Student: Which surface of the target does the binder cover? The target is a hotdog domain-containing protein from Steroidobacteraceae.

Target sequence: MSGSLEGVIRVRMSTADGHYAGGLVDGARIVQLFGDAVTELLIRHDGDEGLSRVMNAEFLAPVRSGDFLEIRAKVVAVGKSSRTIECTAHKIIELVDPNDSAANVLPEPLLVAKLTDVAVVPLDKQRNVK

Starting design, an 82-residue minibinder: SSSGSSVTLTFEIEEVREQIKENGEDSITVNIVLWDEDKNEEIELEVSIGPDGQPHFAAWKITVTIEYYTKDGRRYVEVTIS

Here is the predicted structure of the unmutated complex.
Amino acid sequence: MSGSLEGVIRVRMSTADGHYAGGLVDGARIVQLFGDAVTELLIRHDGDEGLSRVMNAEFLAPVRSGDFLEIRAKVVAVGKSSRTIECTAHKIIELVDPNDSAANVLPEPLLVAKLTDVAVVPLDKQRNVK
Amino acid sequence: SSSGSSVTLTFEIEEVREQIKENGEDSITVNIVLWDEDKNEEIELEVSIGPDGQPHFAAWKITVTIEYYTKDGRRYVEVTIS
Repeated sequence: MSGSLEGVIRVRMSTADGHYAGGLVDGARIVQLFGDAVTELLIRHDGDEGLSRVMNAEFLAPVRSGDFLEIRAKVVAVGKSSRTIECTAHKIIELVDPNDSAANVLPEPLLVAKLTDVAVVPLDKQRNVK
Repeated sequence: SSSGSSVTLTFEIEEVREQIKENGEDSITVNIVLWDEDKNEEIELEVSIGPDGQPHFAAWKITVTIEYYTKDGRRYVEVTIS
């Protein structure tokens, strides 16, 4: 029950990440960051990258080039071959003006997205079984 | 027309790869229409799918479900947007 395993990624959204109007970041990039955090957890838990079977993502606030995100992932359920991971993405830094280098550290991290991932690690791929 | 809408897109990953190869493009693009209950109007969204089966979309005030599965030895991705 205690001793939770948590994945954390802190990353800056580059100009290339802002594919859409107004520098809005591609949803695929955010899902990829969630996937990276999940993959780290699966490796630490099972010794295998695993495979996402189902992901459900809610996008709650816009993310733009220049934003810094903090991605957190936590294993919340363990089945025989399934792992349920809950993830959050928070914006912690943003530019003052998209055409200026000034930036603010937000006084409170802003939740911008959530994701639940149901991943599979086949039994014969589980290397850290205890 | 009732309580918001959703759109489900299903792609066979190998067929996506073949279409990309044939067309010389980087992805397959589909335009979808959702009903925005708050504004009582339709909104248009562009969704692209690349050769790796990953969907691309403008991520703002939507919910996206992505499911990967195999049927008869072929790999699929199903994307639901609401």

Tutor: It covers an exposed strand, R53 to F59, and a neighbouring patch around Y20, D26, G27 and A28. The binder's fifth strand pairs with that target strand through backbone hydrogen bonds. All structures and binding effects here are computed and would need experimental confirmation.

Student: The first trial changes G to E at position 4 and Q to M at position 54. G4 has no lasting target contact, while Q54 touches target A28 and hydrogen-bonds to its backbone. Does complementarity improve?

Tutor: Yes, predicted binding improves, and this becomes the parent sequence. E4 stays clear of the target, while M54 gives up the hydrogen bond and rests against target V31. A nonpolar partner may suit that helix surface, although the mutations come together.

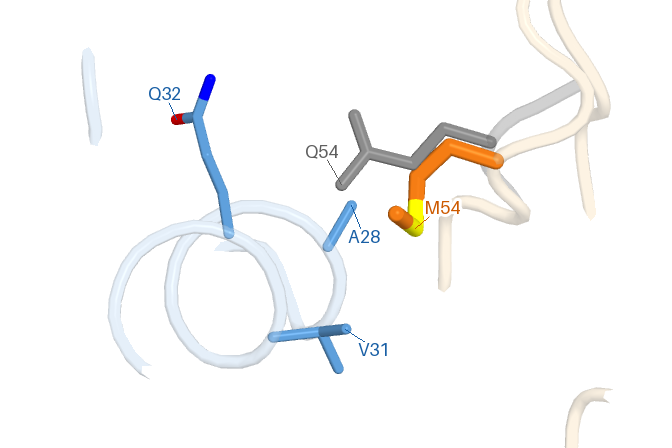
Q to M at position 54 near target A28, V31 and Q32, with the old side chain gray, the new one orange and target residues blue. Only one of the repeated predictions is pictured each time, with dashes for its possible hydrogen bonds; the text follows the consensus of the predictions, so the two can differ.

Student: Next come I to V at position 66 and E to R at position 67, which lie against target M55 and V54 respectively. What is the expected outcome?

Tutor: Binding is likely impaired relative to the parent sequence. V66 keeps its backbone bond and packing with M55, but R67 only grazes target R53 and V54. Looser packing, or repulsion between the arginines, could be responsible.

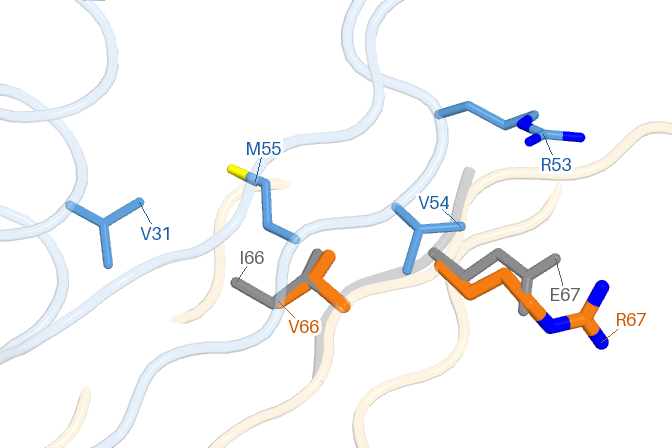
I to V at position 66 and E to R at position 67, with target R53, V54 and M55.

Student: Take A to V at position 59 and I to V at position 62. Binder A59 touches target F59, and I62 pairs with its backbone. Does this favour binding or disfavour it?

Tutor: It strongly disfavours it in the model. Both contacts survive, so they don't explain the drop. Perhaps a branched side chain crowds the loop at 59.

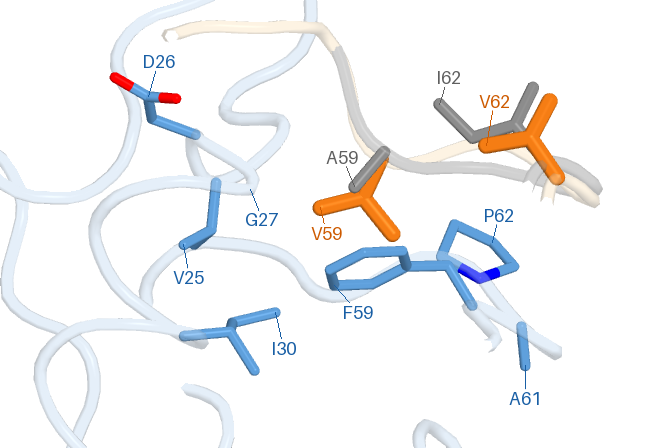
A to V at position 59 and I to V at position 62, with target G27, F59 and P62.

Student: Is E back to G at position 4, with Y to F at position 69, an upgrade? Neither residue holds a steady target contact.

Tutor: No, more of a predicted sidegrade, so the parent sequence stays. Neither replacement engages the target, though binder T63 settles against target E58. This suggests that M54 accounts for the earlier gain.

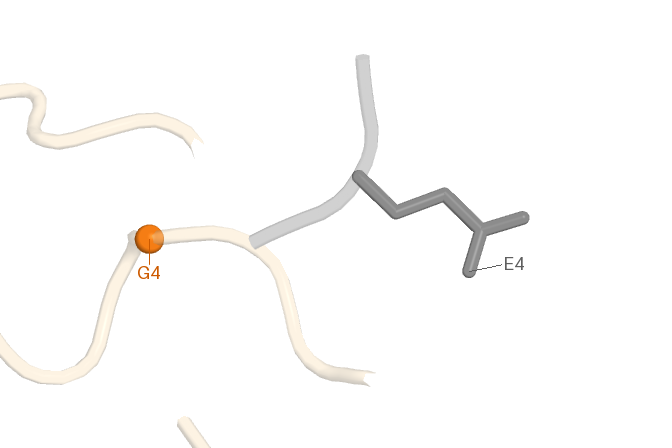
E to G at position 4, with the old binder laid onto the new pose and no target residue close enough to draw.

Student: Do K to F at position 61 and I to F at position 66 improve the fit? The old residues make backbone bonds to target F59 and M55 respectively, and I66 also packs against M55.

Tutor: No, computed binding worsens. The old contacts remain, while F61 reaches target L60 and F66 reaches V31. Extra contact need not mean better fit, and the rings may be awkward to accommodate.

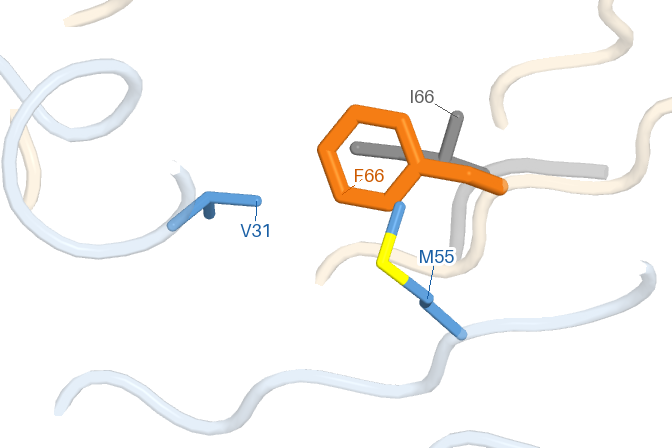
I to F at position 66, with target V31 and M55.

Student: What should I expect from H to F at position 56 and T to D at position 63? H56 hydrogen-bonds to target D26 and touches A28, while T63 skims target N56, A57 and E58.

Tutor: Binding is likely severely impaired, and no reliable bound arrangement emerges. Phenylalanine cannot replace histidine's hydrogen bond, and aspartate would put negative charge near target E58. Either could contribute.

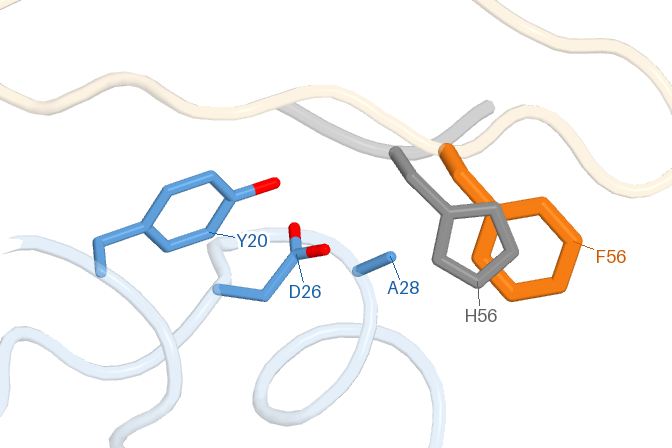
H to F at position 56, with target Y20, D26 and A28.

Student: Now I to K at position 66 and Y to E at position 68. I66 packs on target M55, and Y68 pairs with the backbone of target R53. Is binding favoured?

Tutor: It is predicted to be disfavoured. Those contacts persist, but the binder's loop shifts, with A58 and W60 meeting target L24 and A59 leaving target F59. Charged side chains may be poor substitutes beside the nonpolar M55.

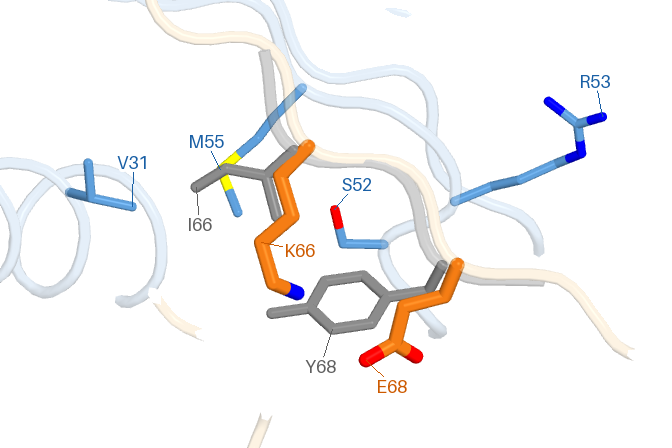
I to K at position 66 and Y to E at position 68, with target V31, R53 and M55.

Student: Is P to L at position 55, with A to F at position 59, an upgrade? P55 only brushes target A28, and A59 sits against target F59.

Tutor: No, a predicted downgrade. L55 merely grazes target D26 and A28, and the binder's new ring hardly meets target F59. There may be little room at 59, though losing proline could also loosen the binder.

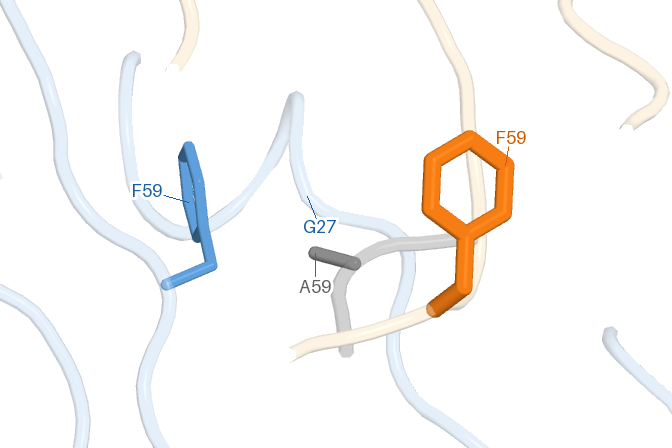
A to F at position 59, with target G27 and F59.

Student: Consider E to P at position 67 and Y to F at position 68. E67 rests on target V54, and Y68 has its backbone bond to R53. Is complementarity better?

Tutor: No, modelled binding worsens sharply. Both contacts remain, and F68 now packs on target M55 while binder I66 no longer does. Proline lacks a backbone amide hydrogen and may distort the pairing strand.

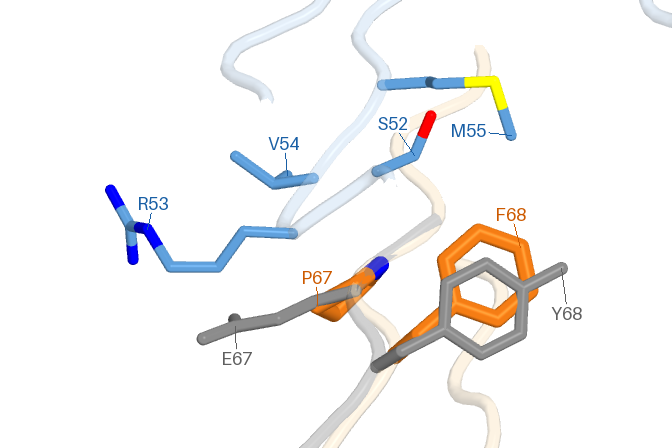
E to P at position 67 and Y to F at position 68, with target R53, V54 and M55.

Student: Then F to R at position 57 and V to S at position 64. The backbone of F57 bonds to target Y20, D26 and G27, and that of V64 to target A57. Both residues pack against target F59. What is the forecast?

Tutor: Binding is likely much impaired, with no dependable placement of the binder. Making both residues polar plausibly strips nonpolar cover from target F59.

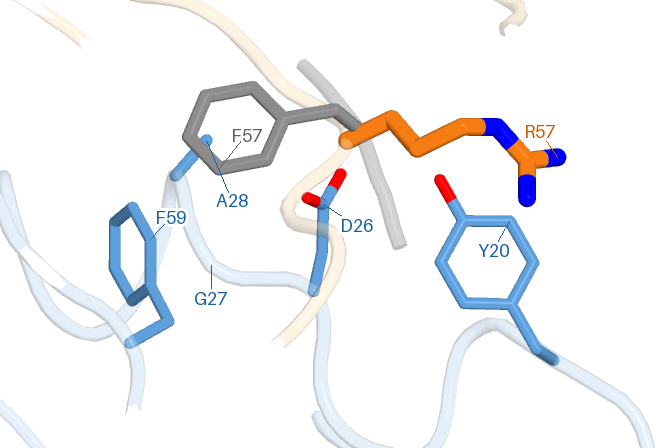
F to R at position 57, with target Y20, D26, G27 and F59.

Student: Does F to K at position 57, with A to N at position 59, favour binding? Both old residues lean on target F59.

Tutor: The prediction strongly disfavours it, and again the binder's placement is uncertain. A charge at 57 or a larger polar group at 59 may sit badly beside the target's ring.

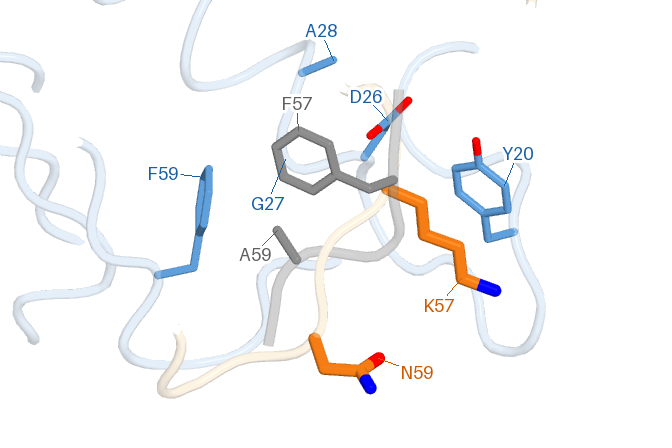
F to K at position 57 and A to N at position 59, with target D26, G27 and F59.

Student: Is V to A at position 64, with Y to H at position 68, an upgrade? V64 packs on target F59 and pairs with A57, while Y68 pairs with R53.

Tutor: No, a large computed downgrade. A64 keeps its backbone bond but no longer reaches target F59, and H68 loses its bond to R53. The strand pairing probably suffers from both lost packing and a frayed end.

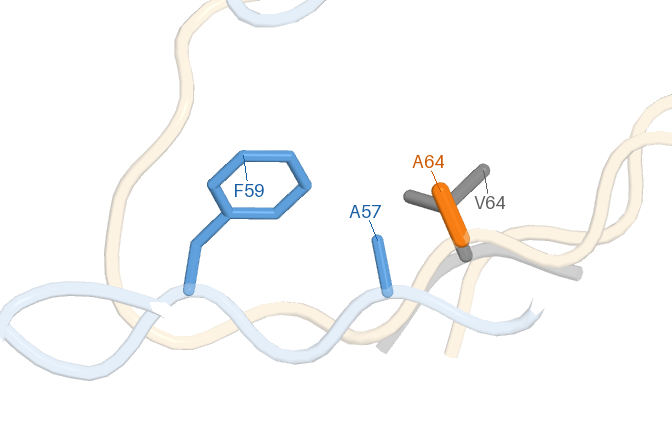
V to A at position 64, with target A57 and F59.

Student: Do F to Q at position 57 and E to V at position 67 improve complementarity? F57 lies on target G27 and F59, and E67 on V54.

Tutor: No, predicted binding is essentially unchanged, and neither is kept. Q57 loses the ring's packing but retains the backbone bonds to target Y20, D26 and G27, and V67 still touches V54. Binder A59 leaves target F59 as I62 moves against it. The ring at 57 therefore seems dispensable, so its loss alone is unlikely to explain the arginine and lysine trials.

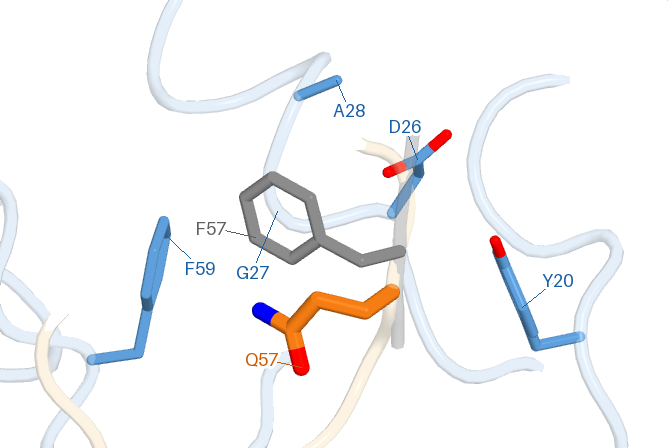
F to Q at position 57, with target Y20, D26, G27 and F59.

Student: What is expected of K to R at position 61 and I to R at position 66? K61 pairs with target F59, and I66 pairs with and packs on M55.

Tutor: Binding is likely impaired. Those contacts hold and R66 adds a hydrogen bond to target S52, while binder A59 slips off target F59. The new bond may not repay the cost of placing a charge beside M55.

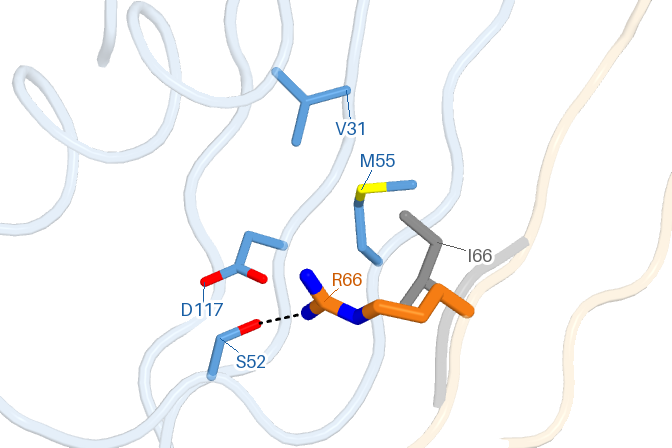
I to R at position 66, with target V31, S52, M55 and D117.

Student: Take T to I at position 65 and E to V at position 67. T65 hydrogen-bonds to target N56, and E67 touches V54. Does this favour or disfavour binding?

Tutor: Neither, it seems from the prediction, so the parent sequence stands. I65 trades the hydrogen bond for packing on N56, and V67 stays against V54. Both replacements suit a strand, which may explain the tolerance.

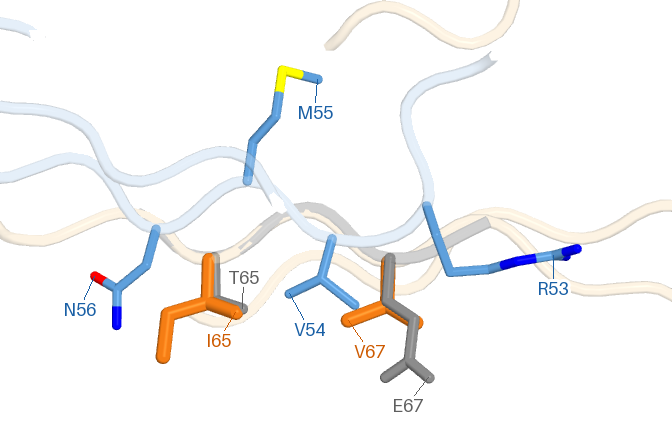
T to I at position 65 and E to V at position 67, with target V54 and N56.

Student: Is A to Q at position 58, with W to Y at position 60, an upgrade? A58 touches target Y20, and W60 lies against target A61 and P62.

Tutor: Yes, a predicted upgrade, and both mutations are kept. Q58 spans target Y20 and L24, while Y60 leaves A61 and P62 and just brushes target F59. Longer reach at 58 or less bulk at 60 could help, but their effects aren't separated.

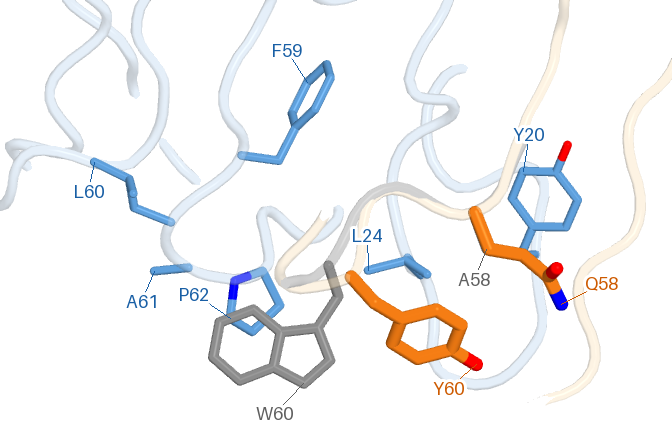
A to Q at position 58 and W to Y at position 60, with target Y20, L24, F59 and P62.

Student: Which design is best overall?

Tutor: That one, carrying E4, M54, Q58 and Y60. Its modelled interface is confident, and its predicted binding is far better than the starting design's.

Final sequence: SSSESSVTLTFEIEEVREQIKENGEDSITVNIVLWDEDKNEEIELEVSIGPDGMPHFQAYKITVTIEYYTKDGRRYVEVTIS

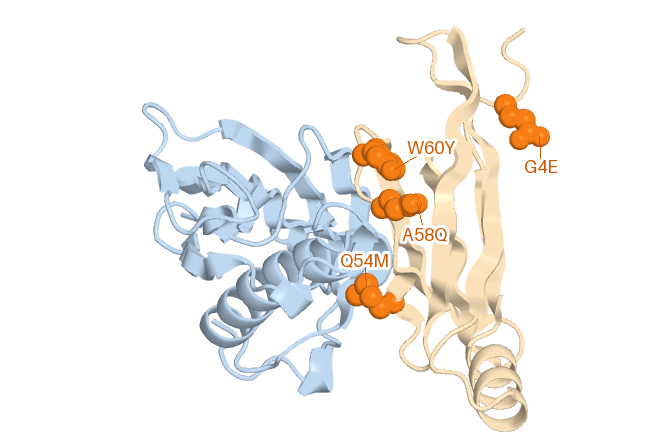
The whole final complex, with the target pale blue, the binder pale orange and side chains that differ from the start as orange spheres.

Student: So what does this target want from a binder?

Tutor: The predictions favour a regular strand, with binder positions 62, 64, 66 and 68 pairing with target F59, A57, M55 and R53. They prefer medium, branched nonpolar side chains at 62, 64 and 66, and tyrosine at 68. Beside the strand, they favour methionine at 54 against target V31, histidine at 56 bonding to D26, a small alanine at 59, and glutamine at 58 together with tyrosine at 60. Position 57 seems to matter chiefly through its backbone, and 65 and 67 tolerate branched nonpolar residues.

Since mutations come in pairs, individual preferences remain inferences. Still, the predictions argue against proline in the pairing strand, positive charge at 57 or 66, a ring at 66, enlarging 59, shrinking 64, and combining phenylalanine at 56 with aspartate at 63.